Reading a nanobody interface with a Streptomyces I36 protein

The target, a Streptomyces protein of peptidase inhibitor family I36 (possibly a single domain of it): MKKSSVLAGLACAATLVLGAASPTPAATSSPTAYSDCPANNVCFWTGSGGTGQRCSWDINDTNWHTAPSICSWAANTPVKSVYNRKSIAVRFYLSTNYNDRIGCTPAGVSGNLTGTYTVSSHQFTLC

The starting binder, a nanobody of 113 residues: DVQLVESGGGLVQPGGSLRLSCAASESILSFDYMAWYRQGPGEQRELVAVINSLGSPDYADSVKGRFTISRDNAKNMVYLLMSNLRPEDTAVYYCNRNSDGPWGQGTQVTVSS

Co-folded model of the target and the binder:
């Protein structure tokens, strides 16, 4: 019988069984907008408005191109937008080790970057 | 979680000096930066000084030249040496690592003329 599932209802409200079956949304969440930036992180994207490829950090990074935190697109693709979800501003730089400042994004602010710059390092500090 | 405990505040006359201390319950070698914030009566908390893991400091314009942030990795301490204090420096001072809380109780600095 089971096979028929009769909903014999068991309370097993353990329903969760999987819901199984339910139509699982085919959704794979994609990091395509500012809201996809994790809390307490700064995020940088290759497209405007938080679109395209994303990298994110909750700590400083002297070199985006090396471990322990590599941003795979950063060597060849400019950053076009930023969202800073930290409570401190972020400076970002063309060169490693905080050299050649490109800009600074205040705490809580998102926006598009003007210009065409790759980024190699960032740190949380005062603007 | 790492606990940060502020101390060293007090009542001081204008032009005086104080050194604030921030004691960490774990090694500060793993912190990317340490920062001092302050909050005056009725005001929002503001960042006044930050020091990164390379030992490089930055300061708010309102305190530049008067305050010095430093870190002592061997003692797990971060300090704020405040000189030439002004009434406008009156606030509760907090230290924090890597930005968002939780915040400690802070240490009160009162500069009274």
């Amino acid at each position: 019988m089971k096979k028929s599932s009769v909903l014999a209802g068991l309370a097993c409200a353990a329903t969760l069984v999987l819901g199984a079956a339910s139509p699982t949304p085919a959704a794979t969440s994609s990091p395509t907008a500012y809201s996809d930036c994790p809390a307490n992180n700064v995020c940088f994207w290759t497209g405007s408005g938080g679109t395209g490829q994303r990298c994110s950090w909750d700590i400083n990074d002297t070199n985006w191109h090396t471990a322990p935190s590599i941003c795979s697109w950063a060597a060849n693709t400019p950053v076009k937008s930023v969202y800073n979800r930290k409570s401190i501003a972020v400076r970002f730089y063309l060169s490693t080790n905080y050299n050649d400042r490109i800009g600074c994004t205040p705490a809580g602010v998102s926006g598009n970057l003007t210009g065409t710059y790759t980024v190699s390092s960032h740190q949380f500090t005062l603007c | 979680d790492v606990q940060l405990v502020e101390s060293g505040g007090g009542l001081v006359q204008p032009g005086g000096s104080l050194r604030l201390s921030c004691a960490a319950s774990e090694s500060i070698l793993s912190f990317d930066y340490m920062a001092w914030y302050r909050q005056g009566p009725g005001e929002q908390r503001e960042l006044v000084a930050v020091i990164n893991s390379l030992g490089s400091p930055d300061y708010a314009d309102s305190v530049k030249g008067r305050f010095t942030i430093s870190r002592d990795n061997a003692k797990n301490m971060v300090y704020l040496l405040m000189s030439n204090l002004r009434p406008e420096d009156t606030a509760v001072y907090y230290c924090n690592r890597n930005s968002d809380g939780p915040w400690g109780q802070g240490t009160q600095v009162t500069v009274s003329s």

The site combines the target's strand residues R91, Q123 and F124 with loop residues that include N40, I59, N60, K86, S87, I88, N97, Y98, T125 and L126. The nanobody meets it with all three CDR loops and with framework residue L47. Numbering runs sequentially along each chain and follows no antibody scheme.

Every structure here is predicted, and every binding outcome is computed from those structures rather than measured. Each mutant is built from the best design so far, called the reference, and compared with it. All substitutions are in the binder.

1. Q: What happens to predicted binding with L54->F/D58->E/N98->Y? A: It gets much weaker. In the starting binder, L54 of CDR2 rests against target Y98, while D58 forms a salt bridge with target R91 and a hydrogen bond with T125. Binder N98, in CDR3, only grazes target N40. All three replacements are larger, and the mutant has no reliable modelled placement, so the blame cannot be assigned to any one of them.

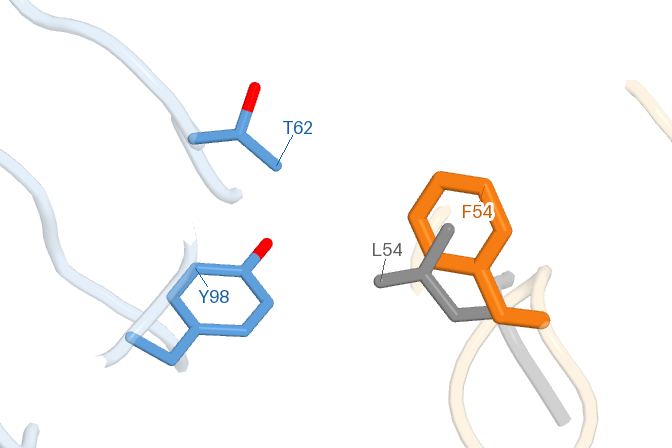
L54->F laid onto the reference pose near target T62 and Y98, with the old side chain gray, the new one orange and target residues blue. Here and below, any dashes link polar atoms that lie close in one sampled model; the description keeps to bonds found in a majority of the models.

2. Q: Is the Y33->F mutant predicted to retain, exceed or fall short of the reference's binding? A: It falls far short. Y33, in CDR1, lies against the hydrophobic target residues I88 and F124. Phenylalanine keeps the ring and drops only the hydroxyl, yet the complex can no longer be modelled with confidence. The contacts do not explain this, since no hydrogen bond is seen for that hydroxyl.

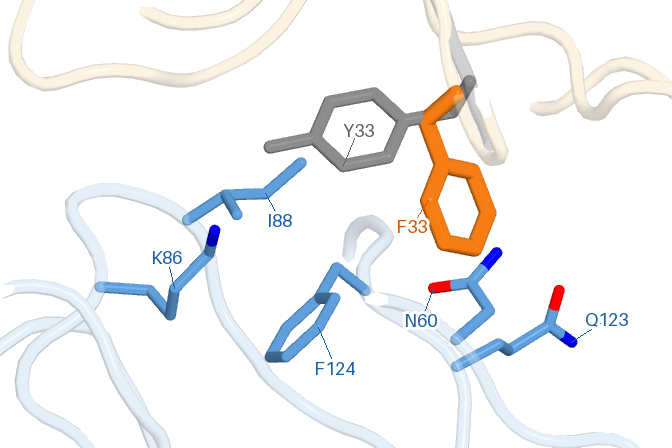
Y33->F laid onto the reference pose, with target N60, K86, I88, Q123 and F124.

3. Q: Suppose F31->R were present. Would the nanobody be a poorer binder in the model? A: No, a better one. F31, in CDR1, has no consistent contact with the target, whereas arginine lies along target I59 and P68 and hydrogen-bonds to the backbone of N60. Its long carbon stem and polar tip plausibly suit this mixed surface. Nearby, binder Y33 gains contact with target N60, while D32 stops leaning on I59 and N60, and binder S99 eases away from target S87. This mutant becomes the reference.

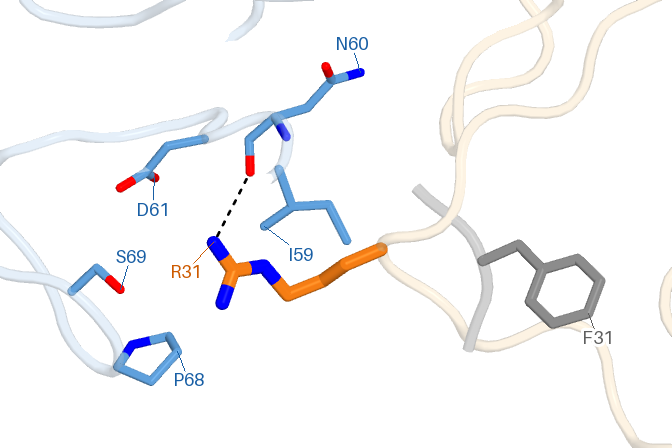
F31->R with the old binder laid onto the new pose, beside target I59, N60 and P68.

4. Q: Should we expect the Y33->I mutant to bind worse than the reference? A: Yes, far worse. The tyrosine now spans target N60, I88 and F124, but isoleucine reaches only F124. New contacts from binder L54 to target T62, and from binder S99 to target S87, do not compensate. A short, branched side chain seems unable to cover the surface that a flat ring covers.

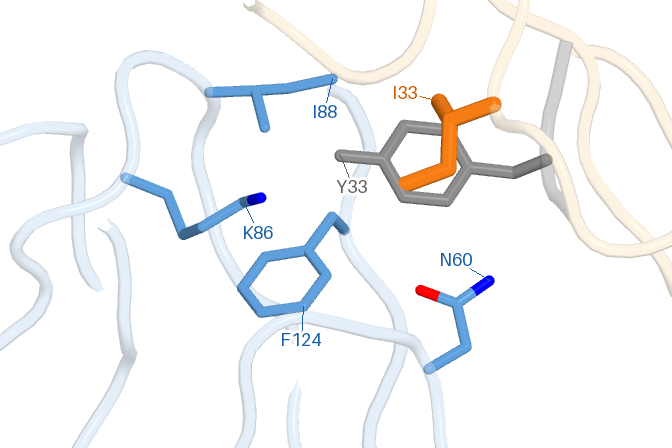
Y33->I among target N60, K86, I88 and F124.

5. Q: Any predicted binding benefit from D58->G? A: None, it is a severe liability. Glycine has no side chain with which to pair with target R91 or hydrogen-bond to T125, and the mutant finds no dependable position on the target. Because this substitution comes alone, it suggests that the aspartate anchors CDR2.

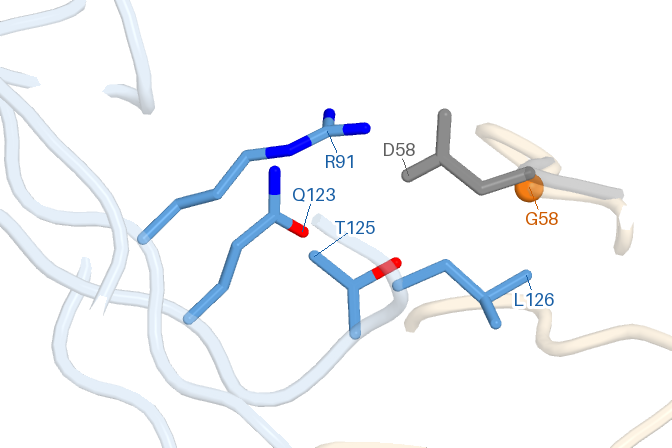
D58->G laid onto the reference pose, near target R91, Q123, T125 and L126.

6. Q: What happens to modelled binding if we go with D58->E? A: It weakens greatly. Glutamate still forms the salt bridge with target R91, but the hydrogen bond to T125 is gone. Negative charge alone therefore appears insufficient. The shorter aspartate probably holds its carboxylate at the right distance to serve both partners, and one extra methylene spoils that fit.

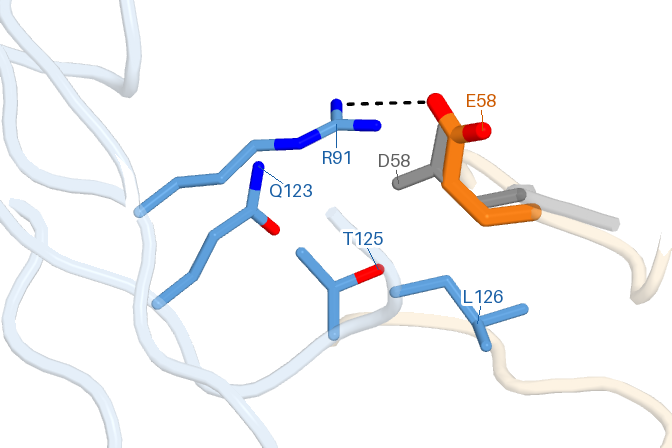
D58->E beside target R91, Q123, T125 and L126.

7. Q: Does the computed binding of Y33->F/S99->N/D100->N retain, exceed or fall short of the reference's? A: It exceeds it. F33 keeps the ring's contacts with target N60, I88 and F124. In CDR3, S99 only brushes target S87 and I88, whereas N99 settles against K86, S87 and I88 and hydrogen-bonds to both the side chain and backbone of S87. N100 keeps the aspartate's hydrogen bond to target N40 and trades its salt bridge with K86 for a hydrogen bond. Binder L54 also gains target T62 and N97. Amides can both donate and accept hydrogen bonds, which may suit these polar loops, but no substitution earns the credit alone. Y33->F, costly in the starting binder, is evidently tolerated in this setting. All three carry forward in the new reference.

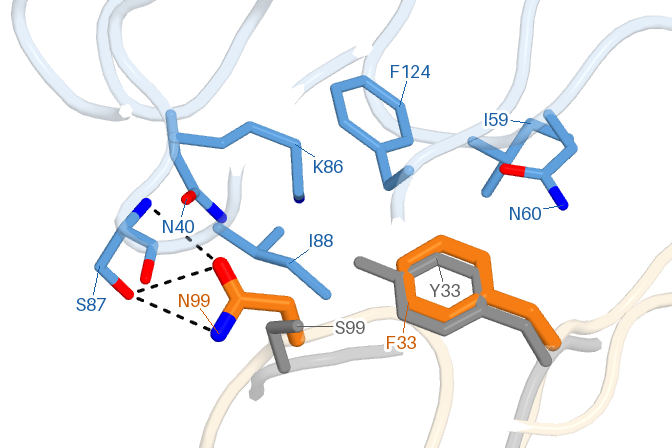
Y33->F/S99->N with target N40, N60, K86, S87, I88 and F124.

8. Q: Suppose F33->W/V50->A/D58->Q were present. Would predicted binding be poorer? A: Yes, much poorer. Tryptophan enlarges the ring that faces target N60, I88 and F124, alanine trims the CDR2 valine that touches target T125, and glutamine removes the charge paired with R91. No trustworthy complex emerges. The earlier results at binder position 58 make that substitution a suspect, though the other two may contribute.

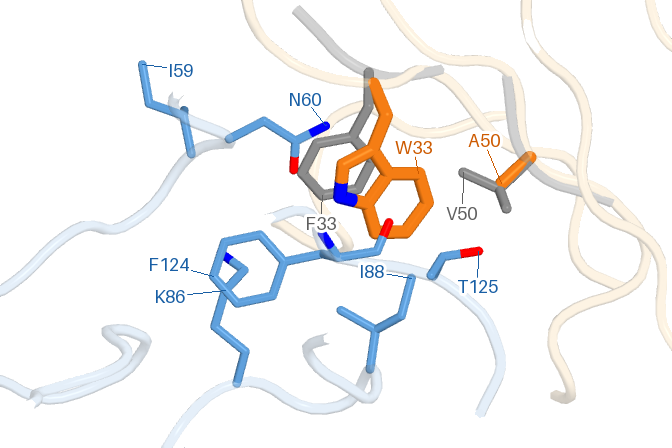
F33->W/V50->A laid onto the reference pose, with target N60, I88, F124 and T125.

9. Q: Is the N52->L/Y59->E/N100->E mutant expected to bind worse than the reference? A: Yes, by a wide margin. N52, in CDR2, touches target Y98 and hydrogen-bonds to Q123, a bond that a leucine side chain cannot make. Binder Y59 hardly reaches target L126, and N100 hydrogen-bonds to target N40 and K86. The mutant's placement is too uncertain to show new contacts, so the effects of the leucine and the two added charges cannot be separated.

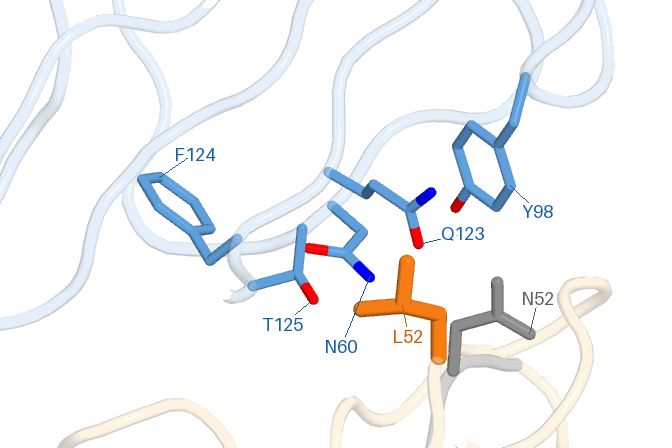
N52->L laid onto the reference pose, near target N60, Y98 and Q123.

10. Q: Any modelled benefit from G55->T? A: No benefit and no harm. This CDR2 glycine makes no lasting contact, while threonine meets target Y98 and hydrogen-bonds to Q123. Binder R31 also gains backbone hydrogen bonding with target N60, and F33 reaches target K86. Against that, binder N52 loses target Y98, L54 loses target T62, and N99 gives up a hydrogen bond to target S87. Gains and losses seem to cancel, and the reference keeps G55.

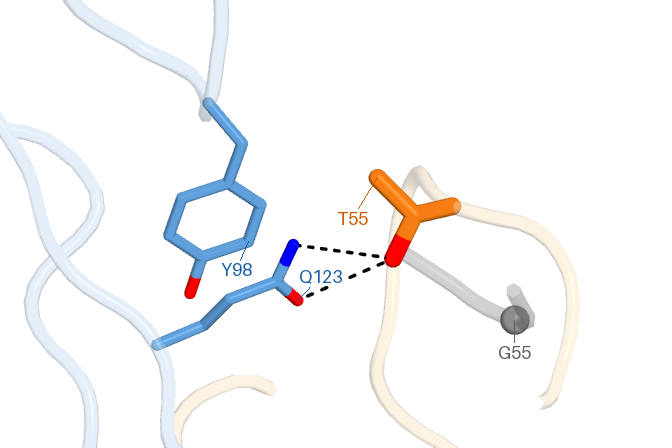
G55->T with the old binder laid onto the new pose, beside target Y98 and Q123.

11. Q: What does R31->K/V50->L/N98->R do to predicted binding? A: It makes it far weaker. In the reference, binder R31 and N98 both lean on target I59, N98 makes a backbone hydrogen bond with target K86, and V50 sits against target T125. The mutant yields no convincing bound arrangement. Larger side chains at 50 and 98 might crowd the interface, but the lysine cannot be cleared either.

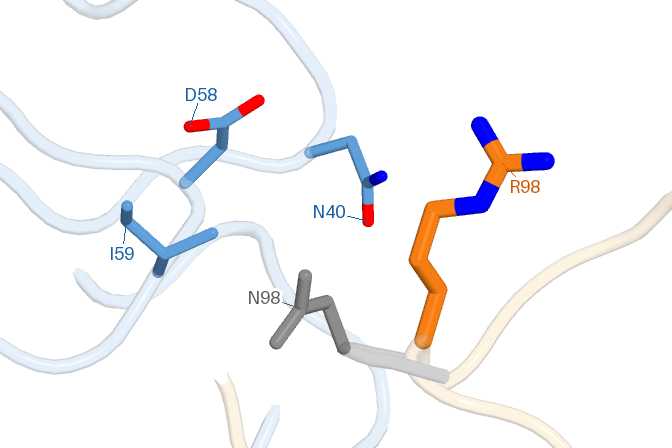
N98->R laid onto the reference pose, near target N40, D58 and I59.

12. Q: Would P57->T retain, exceed or fall short of the reference's predicted binding? A: It roughly retains it. Neither proline nor threonine at this CDR2 position makes persistent contact with the target. Although it adjoins the sensitive binder D58, the proline's rigidity does not appear essential. The reference is unchanged.

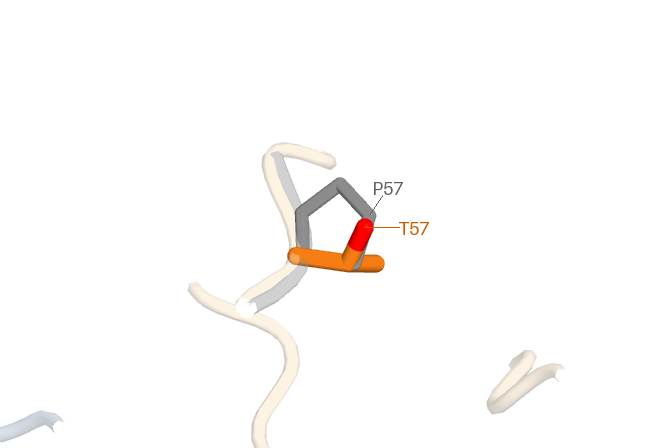
P57->T, with no target residue close enough to be drawn.

13. Q: Suppose N98->D were present. Would this be a poorer binder in the prediction? A: Yes, a poorer one. Aspartate preserves the backbone hydrogen bond with target K86 but loses contact with I59. Binder F33 also parts from target N60, and L54 from target T62 and N97. The two side chains are nearly the same shape, so the likely cause is a negative charge placed near the target's hydrophobic I59 and its acidic D58.

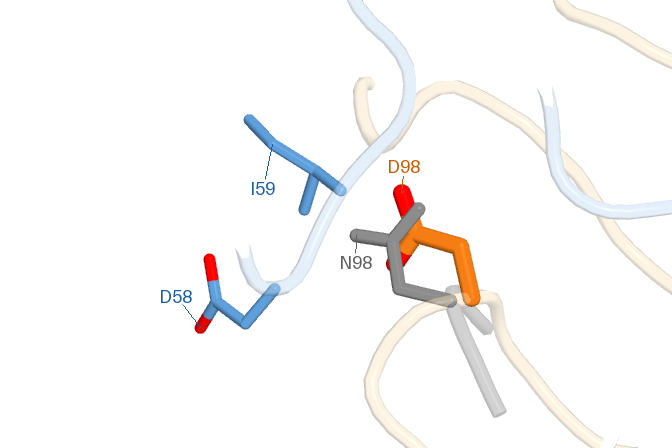
N98->D beside target D58 and I59.

14. Q: Should the N52->G mutant be expected to bind worse than the reference? A: Yes, considerably worse. Glycine gives up both the contact with target Y98 and the hydrogen bond to Q123. Binder N99 loses a hydrogen bond to target S87 as well, and a new contact between binder F33 and target K86 is not enough to offset this. The asparagine probably helps hold CDR2 against the target, and glycine may also loosen the loop.

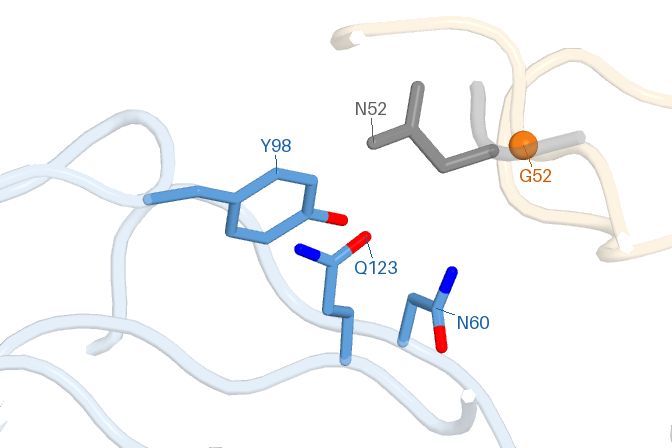
N52->G near target N60, Y98 and Q123.

15. Q: Any binding benefit from S53->D? A: Yes, a predicted benefit. This CDR2 serine only skims target T62 and Y98. Aspartate reaches further, resting against Y98 and hydrogen-bonding to both it and target N60. A carboxylate is a good acceptor for a tyrosine hydroxyl and an asparagine amide, which likely explains the gain. This mutant becomes the reference.

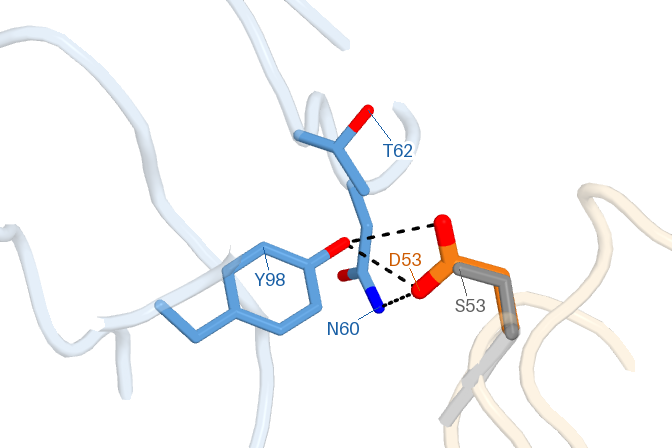
S53->D among target N60, T62 and Y98.

16. Q: What happens to computed binding if we go with F33->L/V50->I/N100->D? A: It gets weaker. Leucine makes only glancing contact with target N60 and F124 and misses I88, echoing the isoleucine tried there. I50 still touches target T125, but D100 loses the hydrogen bond to target N40. Elsewhere in CDR3, binder N98 lets go of target I59 and K86, and N99 loses K86. The contacts point toward positions 33 and 100, without isolating either.

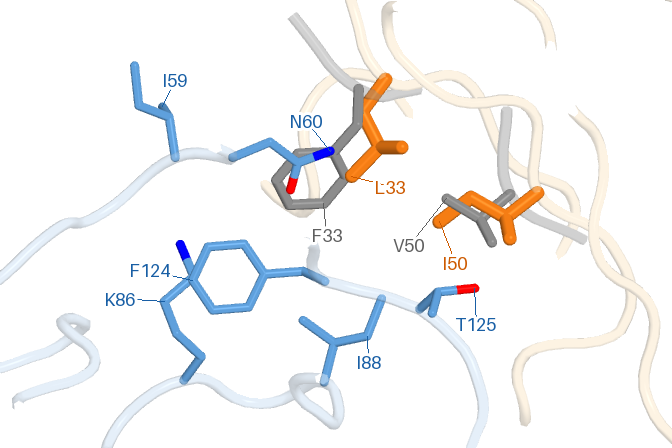
F33->L/V50->I with target N60, I88, F124 and T125.

17. Q: Is the D53->W mutant predicted to retain, exceed or fall short of the reference's binding? A: It falls far short. Tryptophan removes the carboxylate that hydrogen-bonds to target N60 and Y98, and the model no longer settles on a credible complex. Serine also lacks that group yet allows a modelled complex, so the bulk of the indole is probably part of the problem.

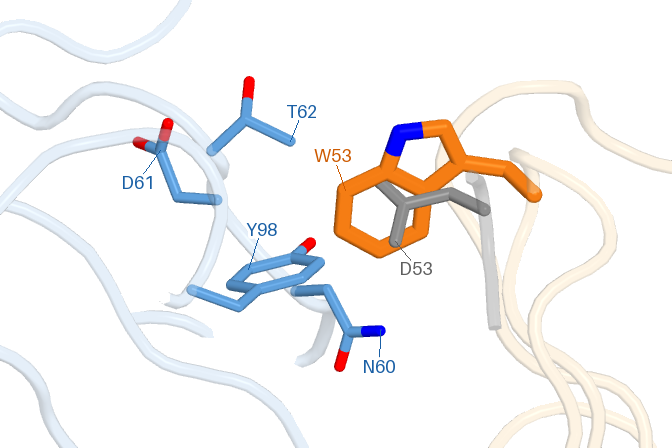
D53->W laid onto the reference pose, near target N60, D61, T62 and Y98.

The best design overall is mutant 15, which carries F31->R/Y33->F/S53->D/S99->N/D100->N. It is predicted to bind far better than the starting nanobody, and its interface is modelled with confidence.

Its sequence: DVQLVESGGGLVQPGGSLRLSCAASESILSRDFMAWYRQGPGEQRELVAVINDLGSPDYADSVKGRFTISRDNAKNMVYLLMSNLRPEDTAVYYCNRNNNGPWGQGTQVTVSS

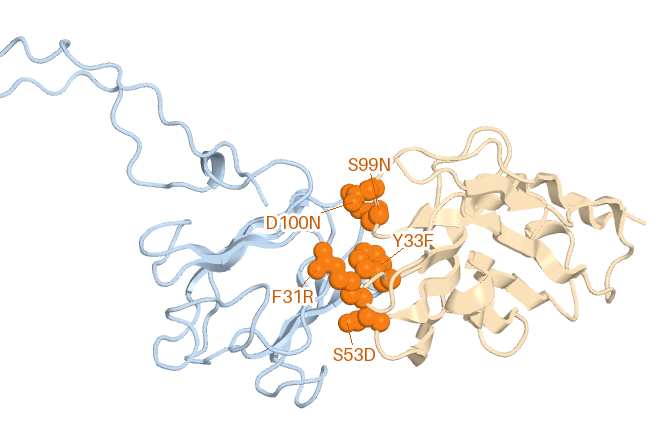
The whole final complex, with the target pale blue, the binder pale orange and the side chains that differ from the start as orange spheres.

The predictions favor a binder with an aromatic ring at the hydrophobic patch and short, well-placed polar groups around it. At binder position 33, phenylalanine or tyrosine covers target I88 and F124, with the choice depending on the rest of the design. Binder L47 adds contact with target I88 and L126, and arginine at 31 is favored beside target I59.

In CDR2, the models prefer aspartate at 58 for target R91 and T125, asparagine at 52 for target Q123, and aspartate at 53 for target N60 and Y98. Binder V50 and L54 supply nonpolar contact, though neither is varied alone, while positions 55 and 57 each tolerate threonine. In CDR3, asparagines at 98, 99 and 100 follow the target loops bearing I59, K86 to I88, and N40, although the last two are supported only as part of a combination.

The predictions argue against aliphatic side chains at binder position 33, lengthening or removing the aspartate at 58, removing the side chain at 52, a bulky ring at 53, and negative charge at 98.